Engineer: What surface does the binder cover on this target, ribosomal RNA small subunit methyltransferase G from Actinomycetes?

The target sequence is: MFEDRLPVIRRYADLLAGPGTQRGLLGPREVERIWDRHLLNCGVLAPAIAARSTVCDVGSGAGLPGIVVAIARPDLRLTLLEPLLRRAEFLSEAVDVLELSNVEVVRSRAEDHSGAYDVVTARAVAPLSRLARVALGLCRPGGSVLAMKGERAAAELDEARPELAKLGVVESAIERLGEGLVPIPTTVVRLVAGEPKRRRPPGQGRNRRGGSGSARGV

The starting design, a 69-residue minibinder, is: MREELMELFKRAENPEVRFLFLLIFAQLLALPGKYPSDGEDSEEEKKFLEKAEKLVRKYLRELEEERRR

In silico complex, binder last:
Amino acid sequence: MFEDRLPVIRRYADLLAGPGTQRGLLGPREVERIWDRHLLNCGVLAPAIAARSTVCDVGSGAGLPGIVVAIARPDLRLTLLEPLLRRAEFLSEAVDVLELSNVEVVRSRAEDHSGAYDVVTARAVAPLSRLARVALGLCRPGGSVLAMKGERAAAELDEARPELAKLGVVESAIERLGEGLVPIPTTVVRLVAGEPKRRRPPGQGRNRRGGSGSARGV
Amino acid sequence: MREELMELFKRAENPEVRFLFLLIFAQLLALPGKYPSDGEDSEEEKKFLEKAEKLVRKYLRELEEERRR
Repeated sequence: MFEDRLPVIRRYADLLAGPGTQRGLLGPREVERIWDRHLLNCGVLAPAIAARSTVCDVGSGAGLPGIVVAIARPDLRLTLLEPLLRRAEFLSEAVDVLELSNVEVVRSRAEDHSGAYDVVTARAVAPLSRLARVALGLCRPGGSVLAMKGERAAAELDEARPELAKLGVVESAIERLGEGLVPIPTTVVRLVAGEPKRRRPPGQGRNRRGGSGSARGV
Repeated sequence: MREELMELFKRAENPEVRFLFLLIFAQLLALPGKYPSDGEDSEEEKKFLEKAEKLVRKYLRELEEERRR
């Protein structure tokens, strides 16, 4: 029920502003912008994720976007992936304080983690091609990567196209989420992981055309 | 399509109200059997939207009271 989620997101805002800032997970100037730059910016991903999906948030840091999505969507199963001890400890404490039963924290680098998630999220400063190499490895076939990006999203996607093709991406798109809902819509690059083990269409593998192109069986 | 909710949304300069709207939309899209089929609301959507409107109005009143003490 959505009405009980507001107290939870408010508590998360407090955790970010206090312990999160004290531990260096957010800069002091970000405290005044927690809602506009972090909570709303990440929250717009929640409607974009299919019901009951498994979601891995790569390089979760302070829990952005992962914790926001988990609060908004209790039906999702979130894994927060974070290699740095202090950040993973903050995430575990936040999950405990917020009582998020749909979230687990895994202290690991993405390249060392195994999984096949429906969706992989990231709010990363890393170039798209580098992010894609690790994130697509965590997607199930047909799963999606949702990478939050800034103004350079289109340029980054164009620059990454050769690498994305090598990684088996079958669809890519730039989406603006939250138009009309938030002051600054969030730009997301969506990548769809391929299914290389897909069955070959039987019509082309059969010799149907050879028989029809020559003779009549009179 | 919900004129009452859209009017409340236009008052939504408060970031918590905007987050409440995000929650409403996320859960509306998660309702069983719904894709935009014909623009006609199901009984489930209608009940959901009525509950959402009541909640938004309640929250806005509480914010007004807190600001005026």

Analyst: It covers a largely hydrophobic face formed by the target's early helices, bordered by Trp35 and a loop carrying Leu181. The binder's second helix lies along it, flanked by the first and third. All structures and binding effects here are computed estimates, untested by experiment.

Engineer: How does the variant with binder mutations Phe9Tyr, Leu20Trp and Ala26Val compare with the start in predicted affinity?

Analyst: It falls short, with no reliable placement on the target. Originally, Phe9 rests on target Gly180 and Leu181, Leu20 on target Leu6, and Ala26 on target Ala46 and Pro47. Each replacement is bulkier, so crowding is plausible.

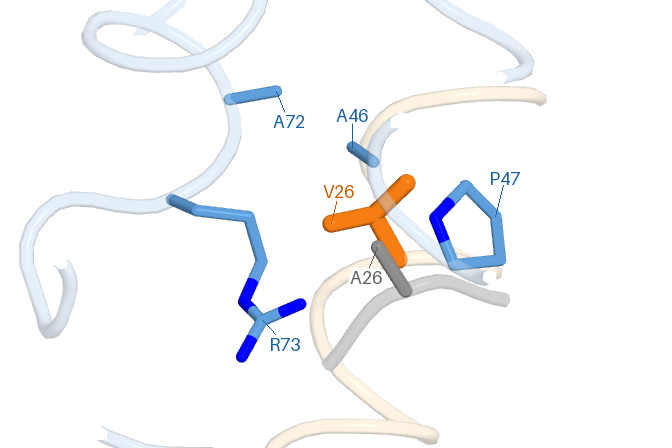
Ala26Val near target Ala46 and Pro47, with the old side chain gray, the new one orange and target residues blue. Here and below, any dashes link polar atoms that lie close in one sampled model; the discussion ignores those that don't recur across predictions.

Engineer: Do Glu16Asn, Arg18Asn and Lys51Met impair binding?

Analyst: Yes, predicted binding is impaired, and the pose is uncertain. Binder Glu16 originally forms a salt bridge with target Arg10, Arg18 hydrogen-bonds to target Leu181's backbone, and Lys51 touches target Met1. Short, neutral asparagines probably cannot replace those polar links.

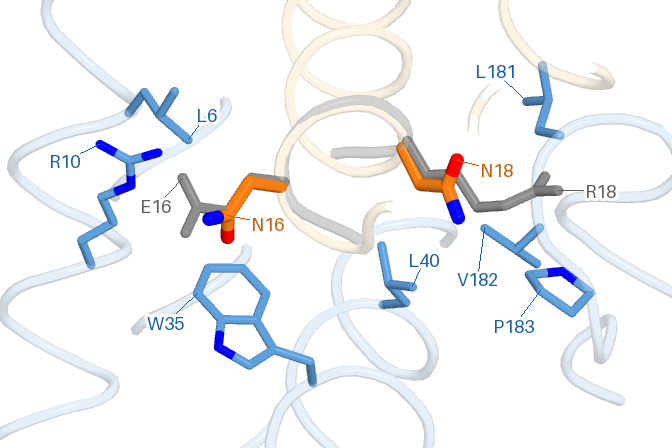
Glu16Asn and Arg18Asn near target Arg10, Trp35 and Leu181.

Engineer: How is binding affected by Phe9Ile, Pro15Ile and Phe48Leu?

Analyst: It isn't, really, in the prediction, so we keep the start. Binder Ile9 leaves target Gly180 and Leu181, while Ile15 reaches beyond target Trp35 to Asp36 and Leu40. Binder Leu48 still meets target Phe2. Gains and losses may cancel.

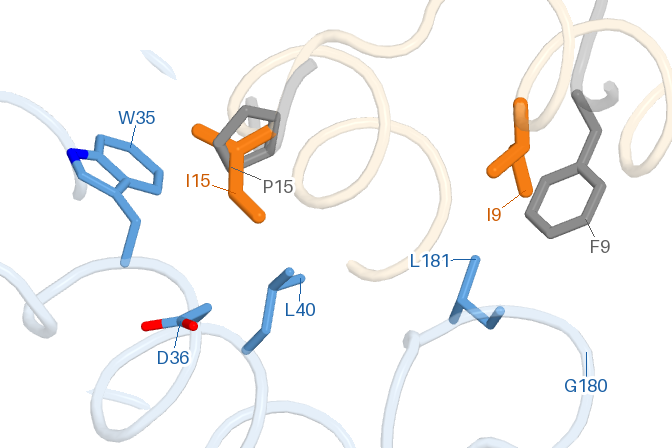
Pro15Ile and Phe9Ile with target Trp35, Leu40 and Leu181.

Engineer: Does the variant with Glu16Ile, Arg18Gly and Ala26Val bind less well than the best design so far?

Analyst: Yes, it is predicted to bind far less well, and has no dependable pose. Isoleucine cannot form the salt bridge to target Arg10. Glycine removes the side chain lying on target Leu40 and Pro183, and may loosen the binder's helix.

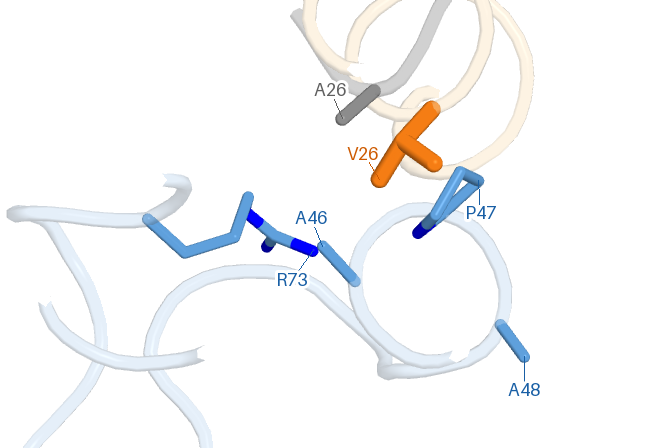
Ala26Val laid onto the earlier design's pose, near target Ala46 and Pro47.

Engineer: How would you characterise the impact of Phe9Trp, Glu16Arg and Ala26Val on the bound state?

Analyst: The modelled bound state is destabilised, its geometry unclear. Binder Arg16 would face target Arg10, replacing attraction with likely repulsion. Tryptophan and valine add bulk near target Leu181 and Pro47. Ala26Val recurs in losing variants, though never alone.

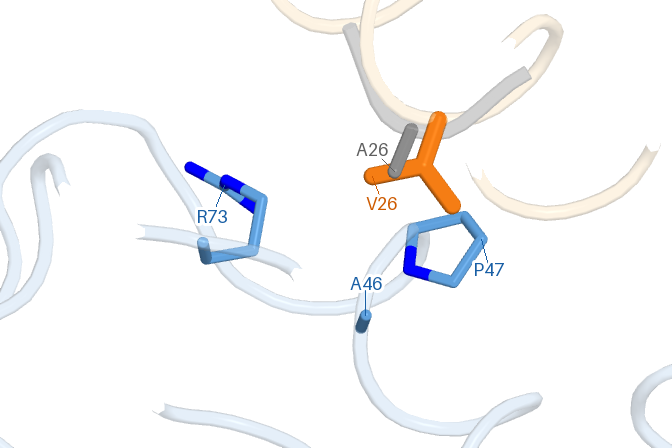
Ala26Val laid onto the earlier design's pose, beside target Pro47 and Arg73.

Engineer: Is the variant with Phe25Leu, Gln27Arg and Lys51Arg worth pursuing for binding?

Analyst: Yes, it is predicted to bind better, and all three carry forward. Binder residue 25 moves from target Leu181 to Pro47, and binder Met6 picks up Leu181. Residue 27 leaves target Phe2 and only grazes Met1, while residue 51 loses its hold on Met1. These contacts don't clearly explain the gain.

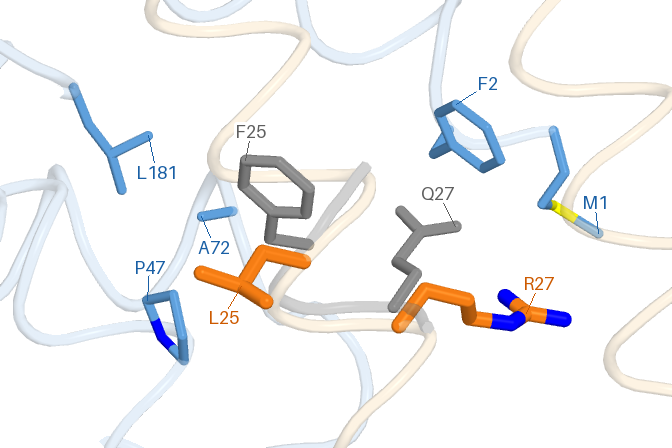
Gln27Arg and Phe25Leu with target Met1, Phe2, Pro47 and Leu181.

Engineer: How do Glu16Asp, Ile24Arg and Arg27Gln compare with the best design so far?

Analyst: They fall far short in predicted affinity, leaving the placement unresolved. Aspartate keeps the charge but may not reach target Arg10. Arginine puts a charge where binder Ile24 meets target Phe2's ring. Gln27 merely restores the starting residue.

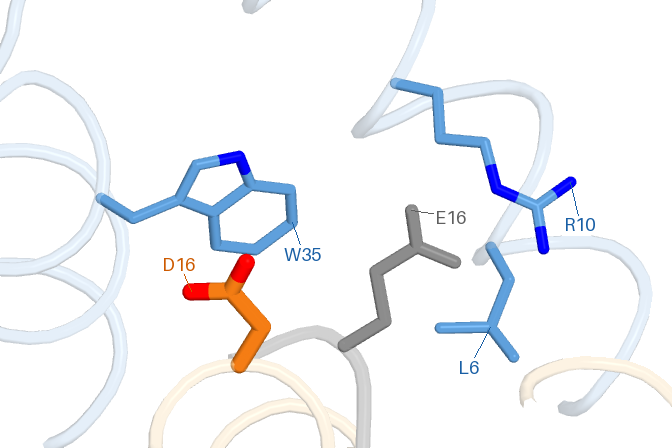
Glu16Asp laid onto the earlier design's pose, near target Arg10 and Trp35.

Engineer: Do Phe9Val, Lys10Arg and Lys34Ile impair binding?

Analyst: No, they improve predicted binding and are all kept. Binder Val9 gives up the contact with target Leu181, but binder Arg10 hydrogen-bonds to target Gly180's backbone, which the lysine did not. Arginine's branched tip suits backbone carbonyls and may help here. Binder residue 34 has no lasting contact before or after.

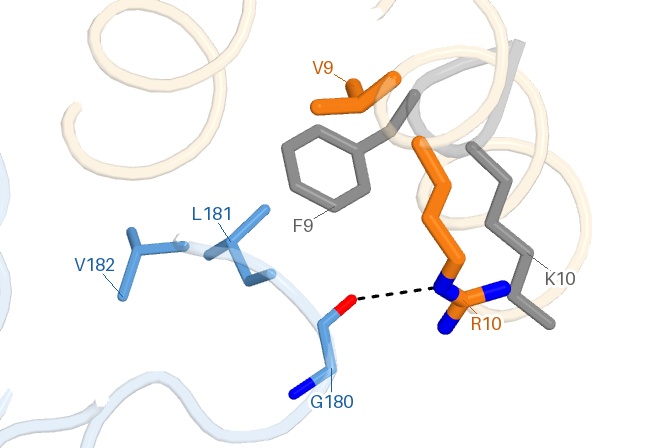
Phe9Val and Lys10Arg beside target Gly180 and Leu181.

Engineer: How is binding affected by Phe19Leu, Phe21Tyr and Leu55Arg?

Analyst: Negatively, by the prediction, and the binder shifts. Its Leu19 keeps target Ile9, Trp35 and Leu40 and adds Leu39. However, residue 21 loses target Leu181, and residue 55 loses target Met1 and Glu3. Making those two side chains more polar may cost useful packing.

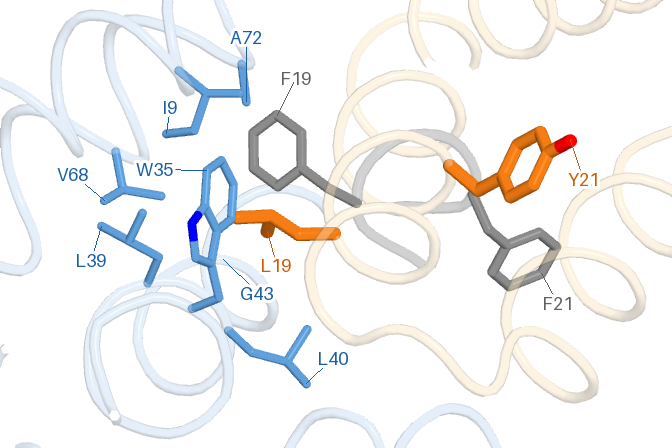
Phe19Leu and Phe21Tyr with target Ile9, Trp35, Leu39 and Leu40.

Engineer: Does the variant with Phe19Leu, Phe48Leu and Tyr59Gln bind less well?

Analyst: Yes, far less well in the model, with no trustworthy pose. Three binder rings go together: Phe19 by target Trp35, Phe48 by target Met1 and Phe2, and Tyr59, which touches target Leu6 and hydrogen-bonds to target Arg10. Phe48Leu appears earlier in a neutral variant, so it seems a less likely cause.

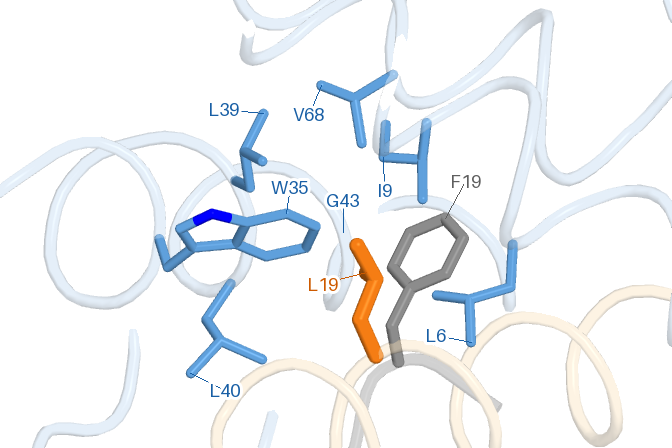
Phe19Leu among target Ile9, Trp35 and Leu40.

Engineer: What is the impact of Met6Arg, Phe19Val and Gly33Glu on the bound state?

Analyst: It is predicted to be greatly stabilised, and all three carry forward. The binder shifts, with Val19 keeping target Trp35 and Leu40 and trading Ile9 for Leu39. Binder Arg6 lies against target Leu181, and Glu33 hydrogen-bonds to target Ala51's backbone, where neither predecessor held a contact. Binder Val9 and Arg10 also reach Leu181, though Arg18 loses its hydrogen bond there. Valine may allow a seating that engages both ends of the site, but the credit cannot be divided.

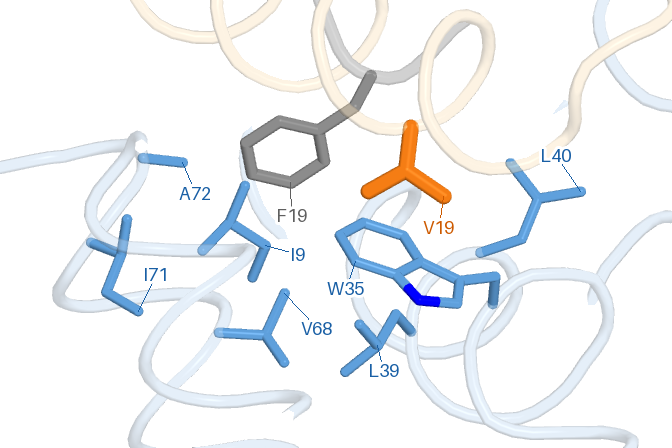
Phe19Val among target Trp35, Leu39 and Leu40.

Engineer: Is the variant with Val19Ala, Leu23Ile and Ile34Val worth pursuing?

Analyst: No, it is predicted to bind far worse. Binder Ala19 keeps target Trp35 but loses Leu39 and Leu40, suggesting an underfilled hydrophobic patch. Binder Ile23 retains target Ile9 and Ala72, and Val34 retains target Asp75 and a backbone hydrogen bond to Arg52, so alanine is the leading suspect.

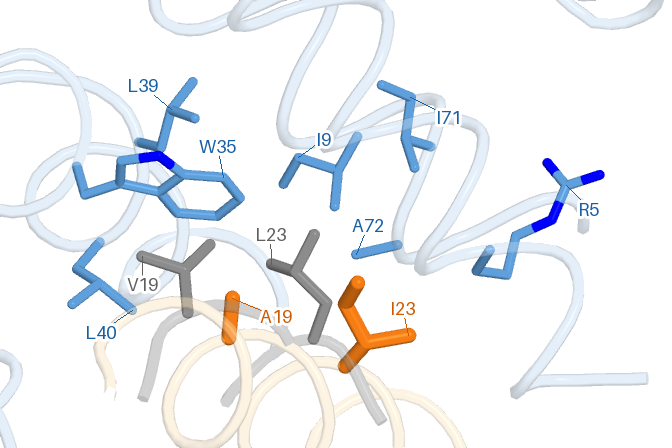
Leu23Ile and Val19Ala with target Ile9, Trp35, Leu40 and Ala72.

Engineer: How do Leu20Ala, Leu25Tyr and Leu55Ile compare with the best design so far?

Analyst: They match it closely in predicted affinity and are not kept. Binder Ala20 gains target Leu6, Ile55 gains target Phe2 and Asp4, and Tyr25 sits on target Leu181 as leucine did. Binder Arg10 loses target Gly180 and Leu181, perhaps offsetting the gains.

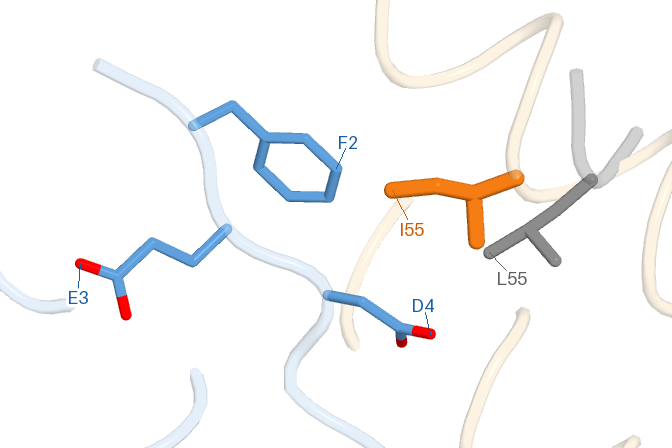
Leu55Ile beside target Phe2, Glu3 and Asp4.

Engineer: Do Leu20Ala, Ile24Asn and Asp38Glu impair binding?

Analyst: Yes, predicted binding is severely impaired. Binder Ala20 again touches target Leu6, and residue 38, in a loop, stays clear. Where Ile24 now has no stable contact, asparagine hydrogen-bonds to target Asp4 and Arg5's backbone. Added contacts don't explain the drop, but asparagine favors helices poorly and may weaken the binder's fold.

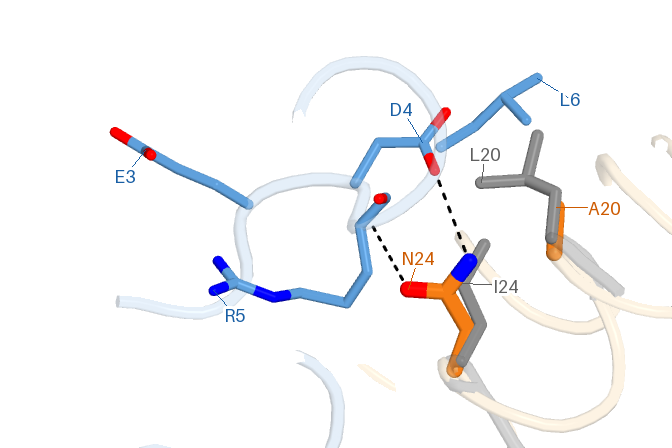
Ile24Asn and Leu20Ala near target Asp4, Arg5 and Leu6.

Engineer: How is binding affected by Val17Leu, Leu22Ile and Ile24Asn?

Analyst: Very negatively, in the model. Binder residue 17 stays off the target, Ile22 keeps target Gly43 and Val44, and Asn24 touches target Phe2. Binder Val9 and Arg10 lose target Leu181. Asn24 is suspect again, although isoleucine's branching near the backbone could also disturb the fit.

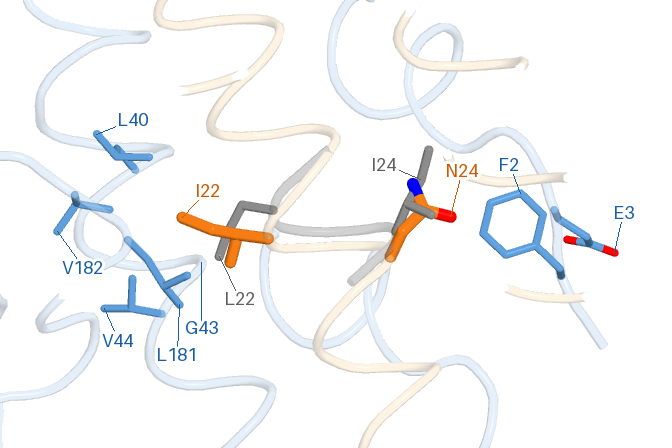
Leu22Ile and Ile24Asn with target Phe2, Gly43 and Val44.

Engineer: Does the variant with Arg18Leu, Leu22Ile and Arg67Gln bind less well?

Analyst: Yes, it is expected to bind far less well, and no clear pose emerges. Leucine lacks the reach and charge of binder Arg18, which lies across target Leu40 and Pro183. Ile22 may again fit poorly against target Gly43 and Val44. Binder Arg67 has no interface contact to lose.

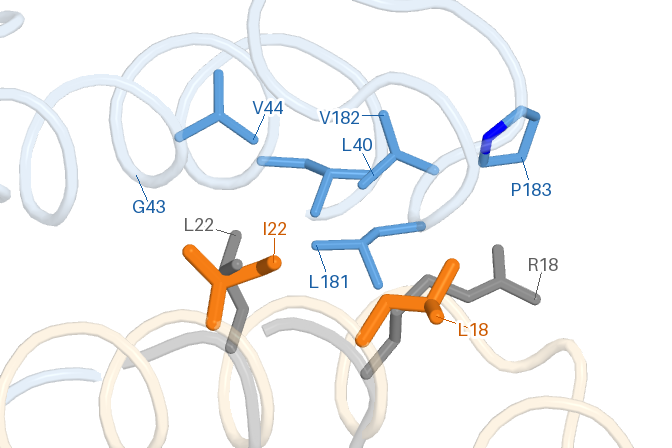
Leu22Ile and Arg18Leu near target Leu40, Val44 and Pro183.

Engineer: What is the impact of Val9Thr, Arg10Asp and Glu16Asp on the bound state?

Analyst: The computed bound state is strongly destabilised, with the binder's position in doubt. Threonine adds polarity beside target Leu181. Binder Asp10 cannot donate arginine's hydrogen bond to target Gly180, and Asp16 shortens the partner of target Arg10. Any of these could contribute.

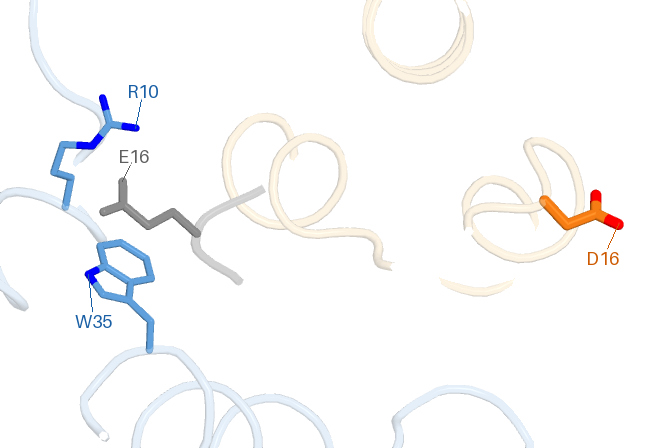
Glu16Asp laid onto the earlier design's pose, beside target Arg10 and Trp35.

Engineer: Is the variant with Arg10Ala, Glu33Val and Arg51Asp worth pursuing?

Analyst: No, it is predicted to bind worse. Binder Ala10 only brushes target Gly180 and Leu181, and Val33 touches target Ala51 without hydrogen-bonding. Binder residue 51 leaves target Phe2 and just skims Met1. Losing the hydrogen bonds at both ends plausibly matters.

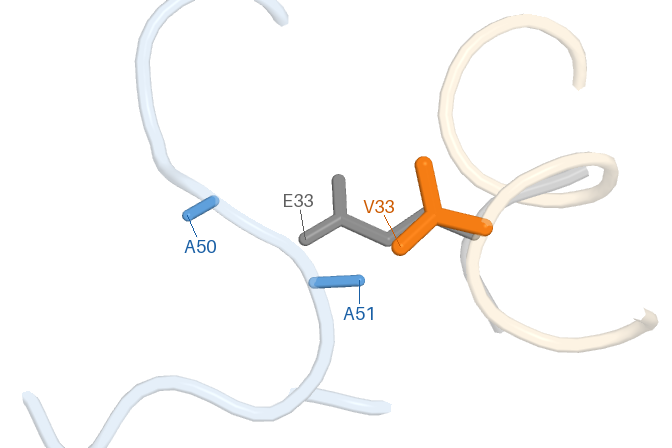
Glu33Val beside target Ala50 and Ala51.

Engineer: Which design is best overall?

Analyst: The one from the round introducing Met6Arg, Phe19Val and Gly33Glu, which also carries Phe9Val, Lys10Arg, Phe25Leu, Gln27Arg, Lys34Ile and Lys51Arg. It is predicted to bind far better than the start, with a confidently modelled interface.

Its sequence is: MREELRELVRRAENPEVRVLFLLILARLLALPEIYPSDGEDSEEEKKFLERAEKLVRKYLRELEEERRR

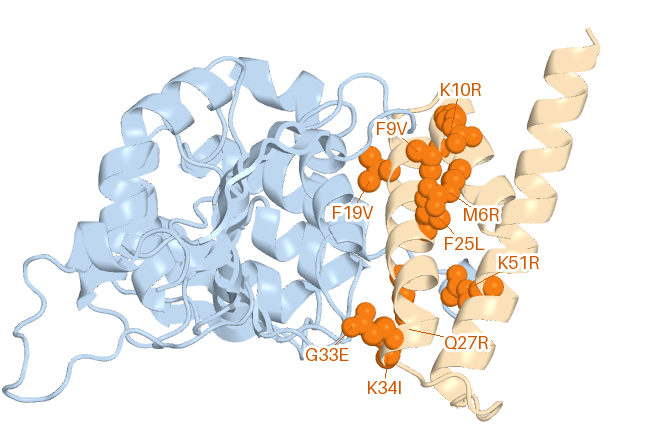
The final complex, with the target pale blue, the binder pale orange and side chains differing from the start as orange spheres.

Engineer: What does this target want from a binder?

Analyst: The predictions favor a hydrophobic stripe along the binder's second helix: Val19 on target Trp35, Leu39 and Leu40, Leu22 on target Gly43 and Val44, Leu23 on target Ile9 and Ala72, and a small Ala26 on target Ala46 and Pro47. Binder Arg6, Val9 and Leu25 gather around target Leu181.

At the edges they favor long polar side chains: binder Glu16 paired with target Arg10, binder Arg18 across target Leu40 and Pro183, and binder Arg10 and Glu33 hydrogen-bonding to the target backbone at Gly180 and Ala51.

Since mutations always come in groups, the cautions are inferences. In the binder, the predictions argue against replacing Glu16 or Arg18, shrinking residue 19 to alanine, putting isoleucine at 22 or valine at 26, and making residue 24 polar, even when that adds hydrogen bonds.